Nanobody substitutions against a Streptomyces DUF2470 domain-containing protein

The target is a DUF2470 domain-containing protein from Streptomyces: MCGGPAHAGPPPRTERRHVMPRPTLPSSHMDAEAAAWATVLVHRHLMHAIVRVPTGQWLVQHEPHGSVQLLEGPADVLDLAATIQRQLRTARPDSR

The starting binder is a nanobody, numbered sequentially along its chain: EVQLVESGGGLVQPGGSLTLSCAASGFTFSSYFMAWYRQAPGKKRELVAGISTGGGAAYMDSVKGRFTISRDNAKNSVYLQMNSLRAEDTAVYYCARLGSLERRAIGFHDSWGQGTLVTVSS

Modelled complex:
């Protein structure tokens, strides 16, 4: 049987849906996207721990005994993920 | 059963100091991030500070430089040292258990204490 979370992949931009909500991303959708990225970051061992608190902040710990970074909201998590992806592209083994 | 018991609240003058304590039981304390929250009358509950299992701390801007969160895993306790107190710090302060590192997953709040009242007034 097939089954699995629809967690992967870039969502293609099919902006034919003007009848739906305006093209502003609601915070609940951004929360879901941030949670998906946080899961990827932790699963790939790029982060040690990520904790979302109920008031909307995120506590991020990069290394097991390292400092904790406070992020104010899900957009900051997305920015962090983008920064890490950029760093991975530029941090080749021969460029260390 | 998870229990979080806050203590140390009281009446203090502006500029004064106070130490809050939270005794935890019923779970593997060293495996969880912990936090302090507060709720002033008529306001929403807000995060004050969070602490990782190993003692790494983060603070909201309103308390940076004045408050220090710490933990003692051997005593199953988390603390909030509050210095340079101001009237706007008047609130009920809550200890909270956050996510567990045992799963290395995104954690969410799952437990509150009963709270301890801090009143900053001249």

Every structure here is modelled, and every binding outcome is a prediction drawn from the modelled interface, not a measurement.

What happens with isoleucine in place of Gly50 in the binder's CDR2 and asparagine in place of Leu101 in its CDR3? Computed binding goes down sharply, and the starting sequence remains the working design. Gly50 lay at the edge of contact with target Leu59, while Leu101 rested against target His48. The variant cannot be placed reliably on the target, so there are no new contacts to show which substitution does the harm.

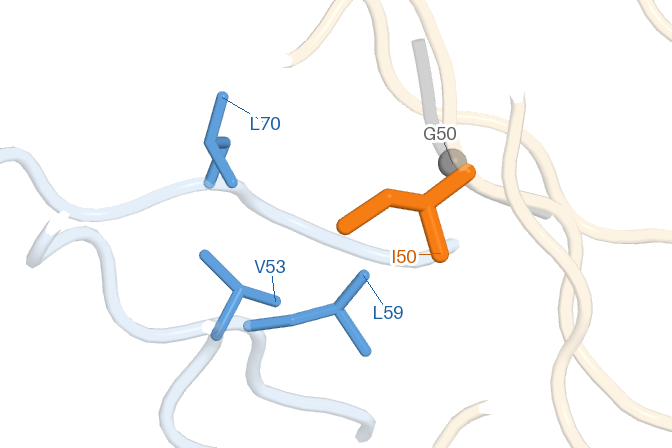
Isoleucine in place of Gly50 near target Val53, Leu59 and Leu70, with the old residue gray, the new one orange and the target's residues blue. In every panel, a dashed line is a polar contact in that particular model; the text counts only contacts that most of the models share.

How does the binder fare with methionine in place of Phe33 in CDR1, valine in place of Ala58 in CDR2 and leucine in place of Ile106 in CDR3? The modelled interface deteriorates severely. Phe33 covered target Ala49, Val51 and Leu59, Ala58 met target Val68 and Leu70, and Ile106 touched target Ala38. Losing an aromatic ring over nonpolar strand residues could be costly, but no dependable pose emerges to support that explanation.

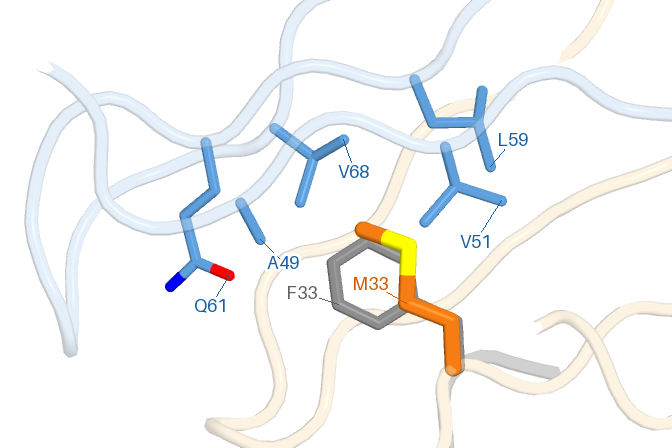
Methionine in place of Phe33, with target Ala49, Val51, Leu59, Gln61 and Val68.

What follows from methionine in place of Ile106 and alanine in place of Gly107, both in CDR3? Computed binding is about level, and the working design stays. Ile106's contact with target Ala38 disappears, as does Gly107's backbone hydrogen bond with target Ile50, and neither replacement finds a lasting partner. The contacts do not explain why these losses cost so little.

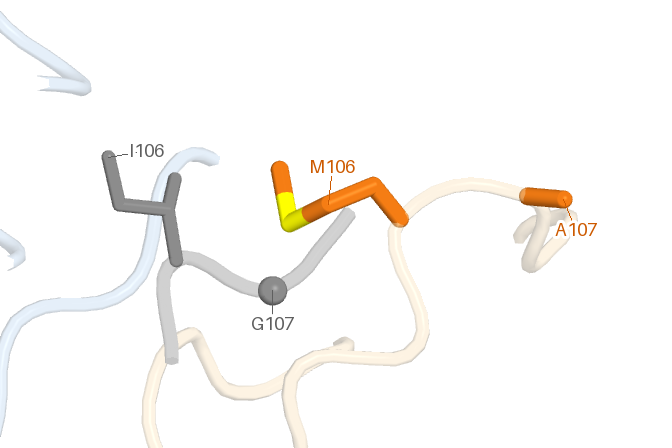
Methionine in place of Ile106 and alanine in place of Gly107, with the old binder laid onto the new pose.

And with serine in place of Arg104 and threonine in place of Phe108, also in CDR3? The modelled interface holds about steady, and neither is adopted. Arg104's hydrogen bond to target His45 is lost. Phe108 lay against target Arg52, whereas threonine only grazes target Pro54, which binder Tyr37 no longer presses against. Both large side chains appear dispensable here.

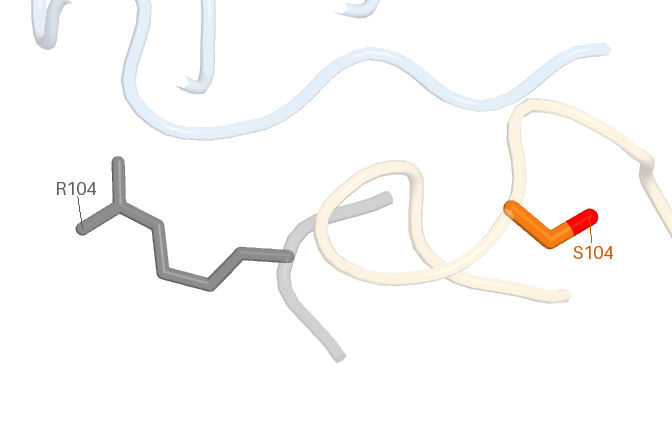
Serine in place of Arg104, with the old binder superimposed on the new pose.

What comes of phenylalanine in place of Gly56 in CDR2, with isoleucine in place of Leu101 and serine in place of Ile106 in CDR3? The modelled interface improves, and all three enter the working design. Where glycine only skimmed target Gly66 and Val68, the new ring lies against His65 and Gly66 in that target loop. Ile101 keeps leucine's contact with target His48 and adds target Ala49, while Ser106 lets go of target Ala38. Binder framework residues Tyr37 and Leu47 also gain contact with target Val53. The added packing plausibly helps, though no single substitution can take the credit.

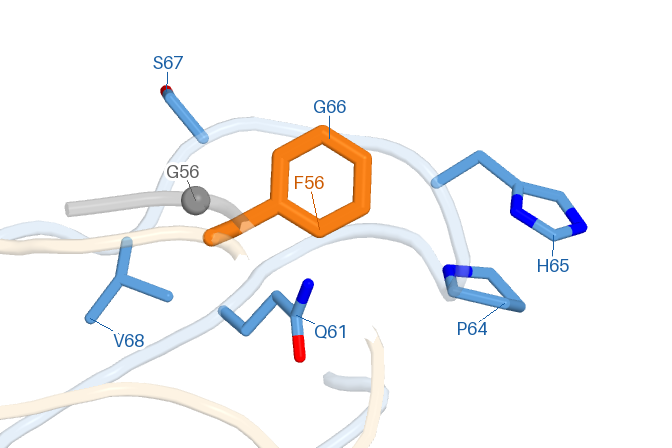
Phenylalanine in place of Gly56, beside target Gln61 and the stretch from Pro64 to Val68.

How does the design respond to glycine in place of Ala57 in CDR2 and tyrosine in place of Gly99 in CDR3? Computed binding goes up, and both are carried forward. Neither does much directly: position 57 still brushes target Val68, and position 99 adds a faint touch of target Arg52 to that of Val51. Nearby, however, binder Ile101 gains contact with target Ala38 and a backbone hydrogen bond with target Ile50, and binder Glu102 reaches target Val42. The pair may work by settling CDR3 against the target's helix and strand.

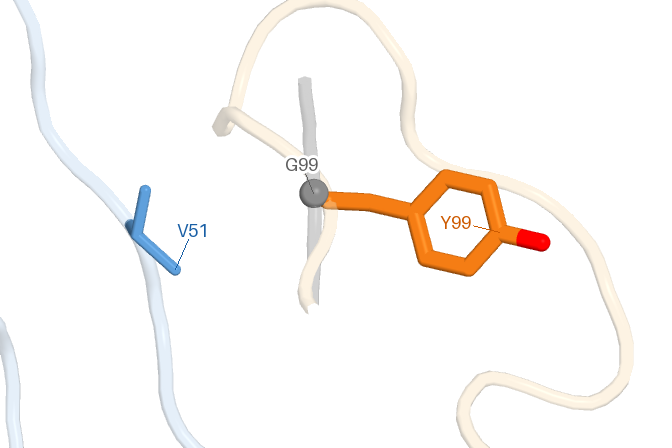
Tyrosine in place of Gly99, with target Val51.

What is the effect of glycine in place of Phe56 in CDR2, plus alanine in place of Ile101 and phenylalanine in place of His109 in CDR3? Computed binding falls steeply. Gly56 gives up the ring's contacts with target His65, Gly66 and Ser67. Ala101 keeps the backbone hydrogen bond but loses isoleucine's packing against target Ala35, Ala38, Ile50 and Trp58, and Phe109 lacks histidine's contact with target Pro54. The hydrogen bond apparently cannot make up for so much lost packing.

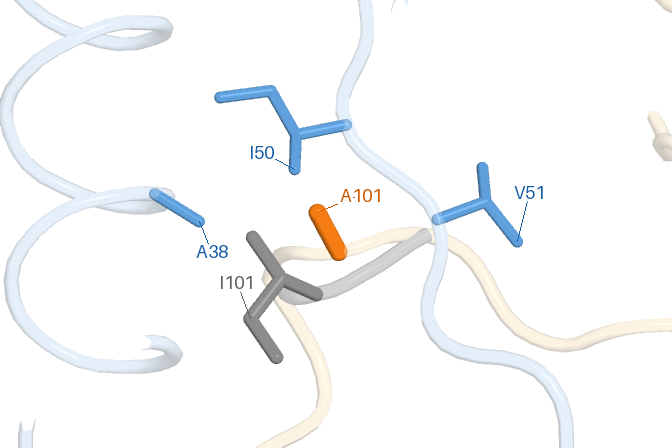
Alanine in place of Ile101 near target Ala38, Ile50 and Val51, with the old binder laid onto the new pose.

What about tryptophan in place of Phe56 in CDR2 and leucine in place of Ile101 in CDR3? The modelled interface deteriorates. Tryptophan retains the contacts with target His65 through Ser67 and adds a hydrogen bond to the backbone of that histidine. Leucine still meets target Ala38 and Trp58, but loses target Ala35 and Ile50, backbone bond included. The pose shifts, and binder Glu102 and His109 part from target Val42 and Pro54, respectively. Leucine's different branching may fit less well, although the larger ring could also contribute.

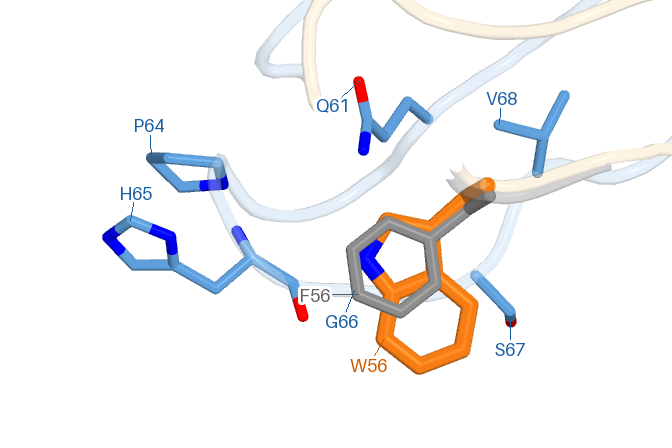
Tryptophan in place of Phe56, with target Gln61 and Pro64 through Val68.

What does glutamate in place of Ser100 in CDR3 do? Computed binding goes up, and Glu100 joins the working design. Serine scarcely reached target Ile50 and Val51, while glutamate rests against Ala49 on the same target strand. No salt bridge appears, so the benefit may come from the longer side chain's reach more than from its charge.

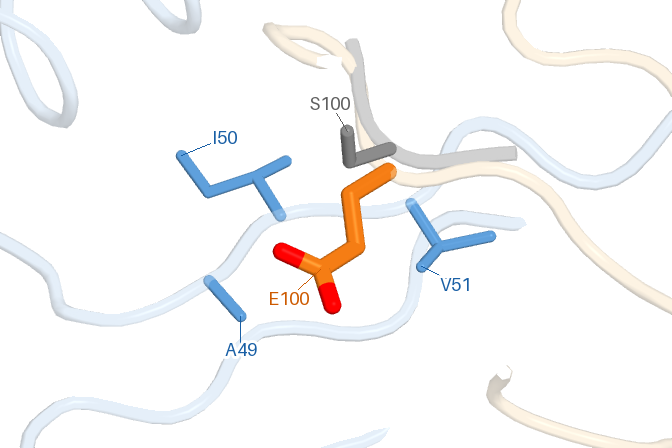
Glutamate in place of Ser100, beside target Ala49, Ile50 and Val51.

How do valine in place of Ile101 and lysine in place of Phe108, both in CDR3, compare with the working design? There is little change in computed binding, and the pair is not kept. Valine loses target Ala35 but preserves the contacts with target Ala38 and Ile50, along with the backbone hydrogen bond. Like isoleucine, it branches next to the backbone, which may suit this site. Phe108 has no stable partner by now, and lysine merely brushes target Pro54.

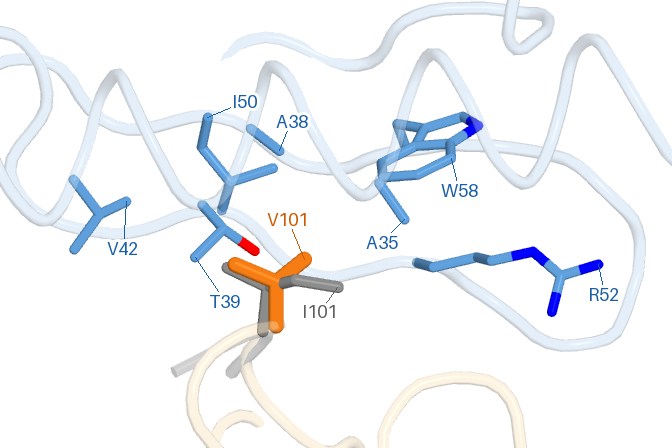
Valine in place of Ile101, among target residues including Ala35, Ala38, Ile50 and Trp58.

What results from tryptophan in place of both Leu98 and Phe108 in CDR3? The modelled interface deteriorates. Trp98 keeps leucine's contacts with target Val51 and Val53 and adds target Leu59, while position 108 remains unengaged. Contacts also appear elsewhere, including one between binder Phe56 and target Val68. These gains do not explain the decline, and they show that a design can touch more of the target yet fare worse.

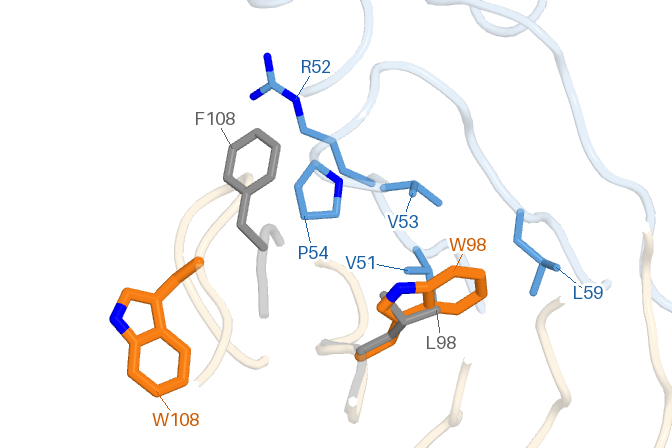
Tryptophan in place of Leu98 and Phe108, with target Val51 through Pro54 and Leu59.

Where do glycine in place of Phe56 in CDR2 and leucine in place of Ile101 in CDR3 lead? Computed binding goes down by a wide margin. Without its ring, position 56 leaves target His65 through Ser67 and only grazes target Val68. Leucine meets target Ala35 and Trp58 but loses target Ala38 and Ile50, and again lacks the backbone bond. Both residues were present at the start, and restoring them together seems to loosen two separate parts of the interface.

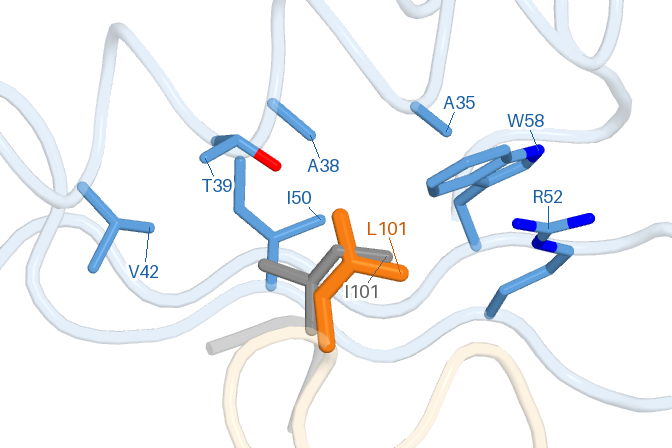
Leucine in place of Ile101, with target residues including Ala35, Ala38, Ile50 and Trp58.

What happens with arginine in place of Gly57 in CDR2, together with arginine in place of Gly107 and tyrosine in place of Phe108 in CDR3? This trial sends computed binding down. Position 57 still only skims target Val68, and the other two have no lasting contact before or after. Binder Ile101 gains target Val42, but binder Met60 loses target Gln57 and Leu70. The cost may be indirect, perhaps because replacing flexible glycines alters how the loops sit.

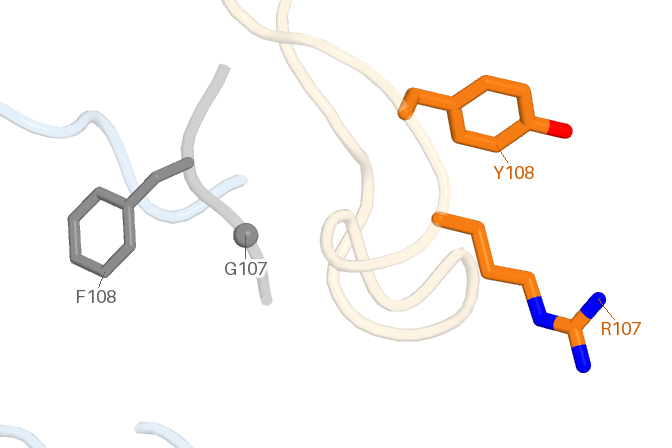
Tyrosine in place of Phe108 and arginine in place of Gly107, with the old binder overlaid on the new pose.

How does aspartate in place of Tyr99 in CDR3 turn out? The modelled interface deteriorates. Tyrosine made only glancing contact with target Ile50, Val51 and Arg52, and aspartate still brushes the latter two. Binder Asp61 also ceases to lie near the similarly charged target Glu72, which ought to help if anything. The contacts leave the result unexplained, though tyrosine may support the shape of CDR3.

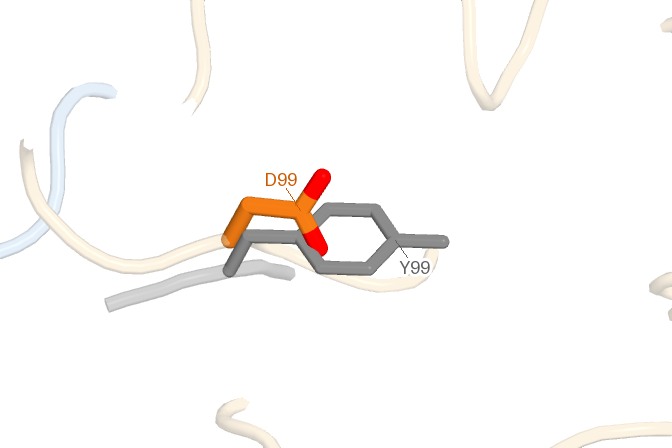
Aspartate in place of Tyr99 in the binder.

What does serine in place of Ile101 in CDR3 bring? Computed binding drops sharply. Isoleucine nestled against target Ala35, Ala38 and Ile50, with a backbone hydrogen bond to the last. Serine loses that bond and keeps just a faint touch of target Ala35. As a lone substitution, it isolates the importance of position 101 and suggests that a small polar side chain cannot hold the loop against this nonpolar patch.

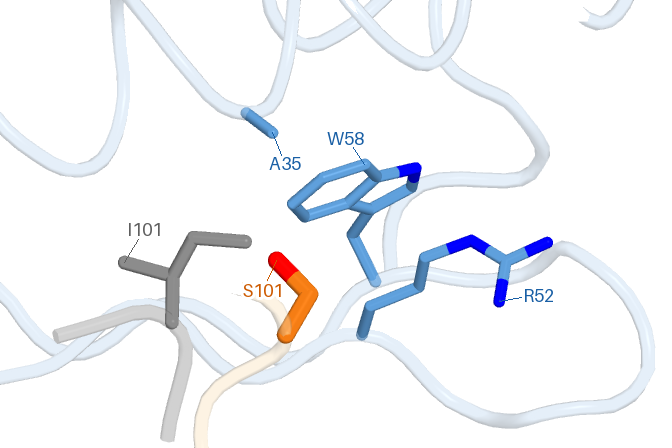
Serine in place of Ile101 near target Ala35, Arg52 and Trp58, with the old binder laid onto the new pose.

And what of tyrosine in place of Phe56 in CDR2 with leucine in place of Glu102 in CDR3? Computed binding stays much the same, so the working design is unchanged. Tyrosine preserves the ring's contacts with target His65 through Ser67 and adds a hydrogen bond to that histidine's backbone. Leucine keeps glutamate's contact with target Val42 and extends to target Thr39 and His43. The pair seems well accommodated, but its extra contacts bring no clear gain.

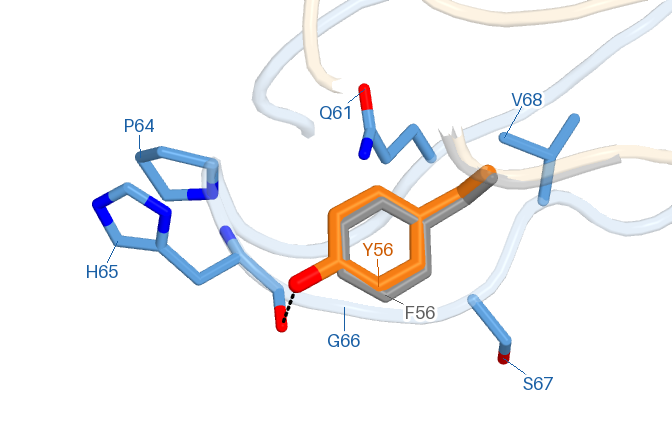
Tyrosine in place of Phe56, alongside target Gln61 and Pro64 through Val68.

How does the binder fare with glutamine in place of Phe56 and methionine in place of Ala58, both in CDR2? Its modelled interface deteriorates. Glutamine keeps target His65 and forms a hydrogen bond with target Gln61, but gives up target Gly66 and Ser67. Methionine reaches beyond alanine's partner, target Val68, to target Leu59 and Leu70, while binder Leu47 and Met60 both lose target Gln57. Either the missing ring or the added bulk at position 58 could be responsible.

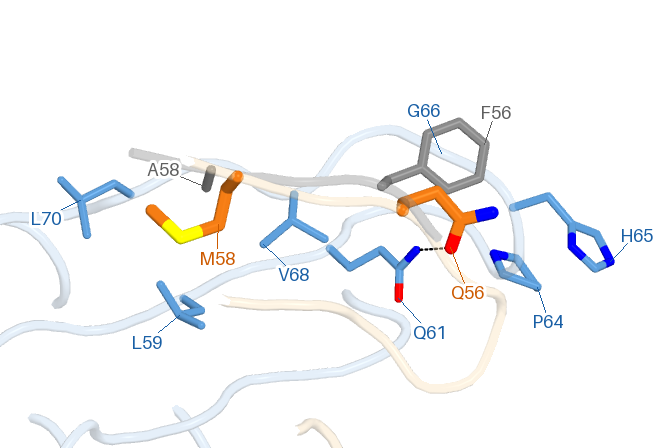
Glutamine in place of Phe56 and methionine in place of Ala58, with target residues including Leu59, Gln61, His65, Val68 and Leu70.

What follows from asparagine in place of Ser52 in CDR2 and serine in place of Ile101 in CDR3? The modelled interface deteriorates greatly. Ser52 hardly reached target Gln61 and Val68, whereas asparagine sits against that valine and forms hydrogen bonds to target Gln61 and the backbone of target Gly66. Ser101, however, loses all of isoleucine's stable contacts, and the pose shifts. Since Ser101 alone is very damaging, it is the likely cause, and the new hydrogen bonds do not rescue it.

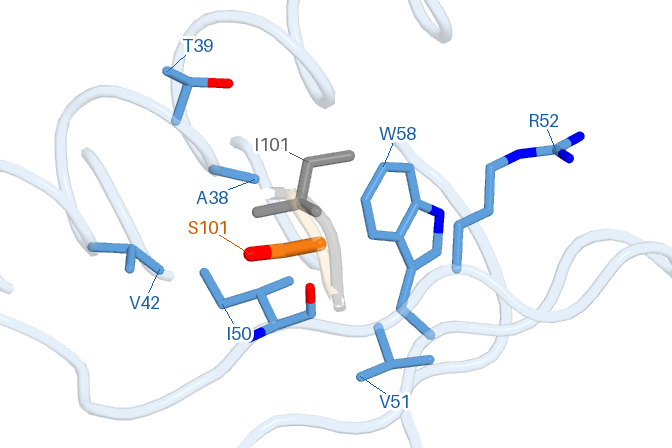
Serine in place of Ile101, with target residues including Ala38, Val42, Ile50 and Trp58.

What is the effect of leucine in place of Phe108 in CDR3? Computed binding hardly moves, and Phe108 stays. The ring had no persistent contact, and leucine only grazes target Pro54, as would be expected for a position at the fringe of the interface.

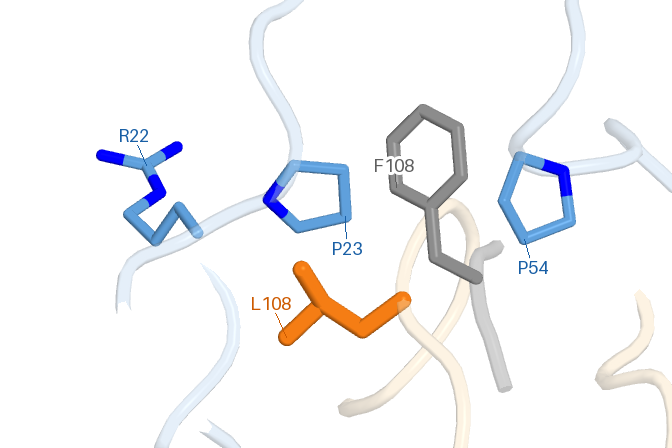
Leucine in place of Phe108 near target Arg22, Pro23 and Pro54, with the old binder laid onto the new pose.

The best design overall is the working design carrying Phe56, Gly57, Tyr99, Glu100, Ile101 and Ser106. Its computed binding is far above that of the start, and its interface is predicted with confidence.

Its sequence is: EVQLVESGGGLVQPGGSLTLSCAASGFTFSSYFMAWYRQAPGKKRELVAGISTGGFGAYMDSVKGRFTISRDNAKNSVYLQMNSLRAEDTAVYYCARLYEIERRASGFHDSWGQGTLVTVSS

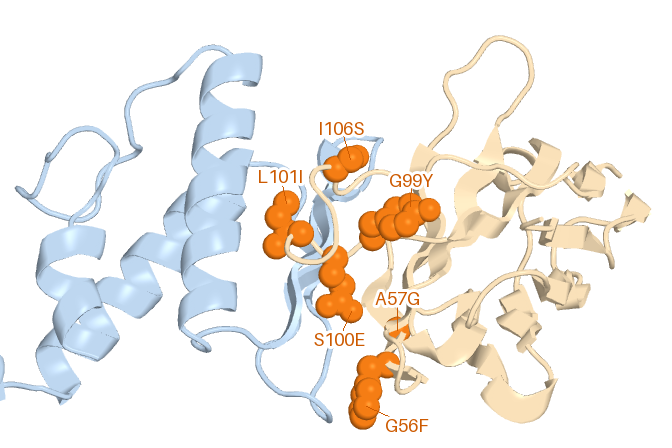
The whole final complex, with the target pale blue, the binder pale orange and the side chains that differ from the start as orange spheres.

Against this target, the predictions most clearly favor a nonpolar side chain branched next to the backbone at binder position 101. Isoleucine there spans target Ala35, Ala38 and Ile50 while its backbone bonds to the target strand. A valine variant holds level, whereas serine is very damaging, and variants exchanging the isoleucine for alanine or leucine, alongside other substitutions, all lose ground. The predictions also favor an aromatic ring at binder position 56 against target His65 through Ser67. Phenylalanine or tyrosine appears suitable, although this position is never changed alone. In CDR3, glutamate is preferred to serine at 100, and tyrosine to aspartate at 99.

Largely nonpolar contacts carry the rest of the modelled interface. Binder Phe33 and Leu98 cover the target strand from Ala49 to Val53, binder Ala58 meets target Val68, and the framework's Tyr37, Leu47 and Met60 together cover target Val53, Thr55, Gln57 and Leu70. Binder position 108 tolerates several side chains, and position 102 can meet target Val42 with glutamate or leucine.

The predictions argue against shrinking binder positions 56 and 101 and, less certainly because other substitutions came along, against adding bulk at 50, 58 or 98. They favor preserving the fit around Ile101 and Phe56 over collecting extra contacts or hydrogen bonds elsewhere.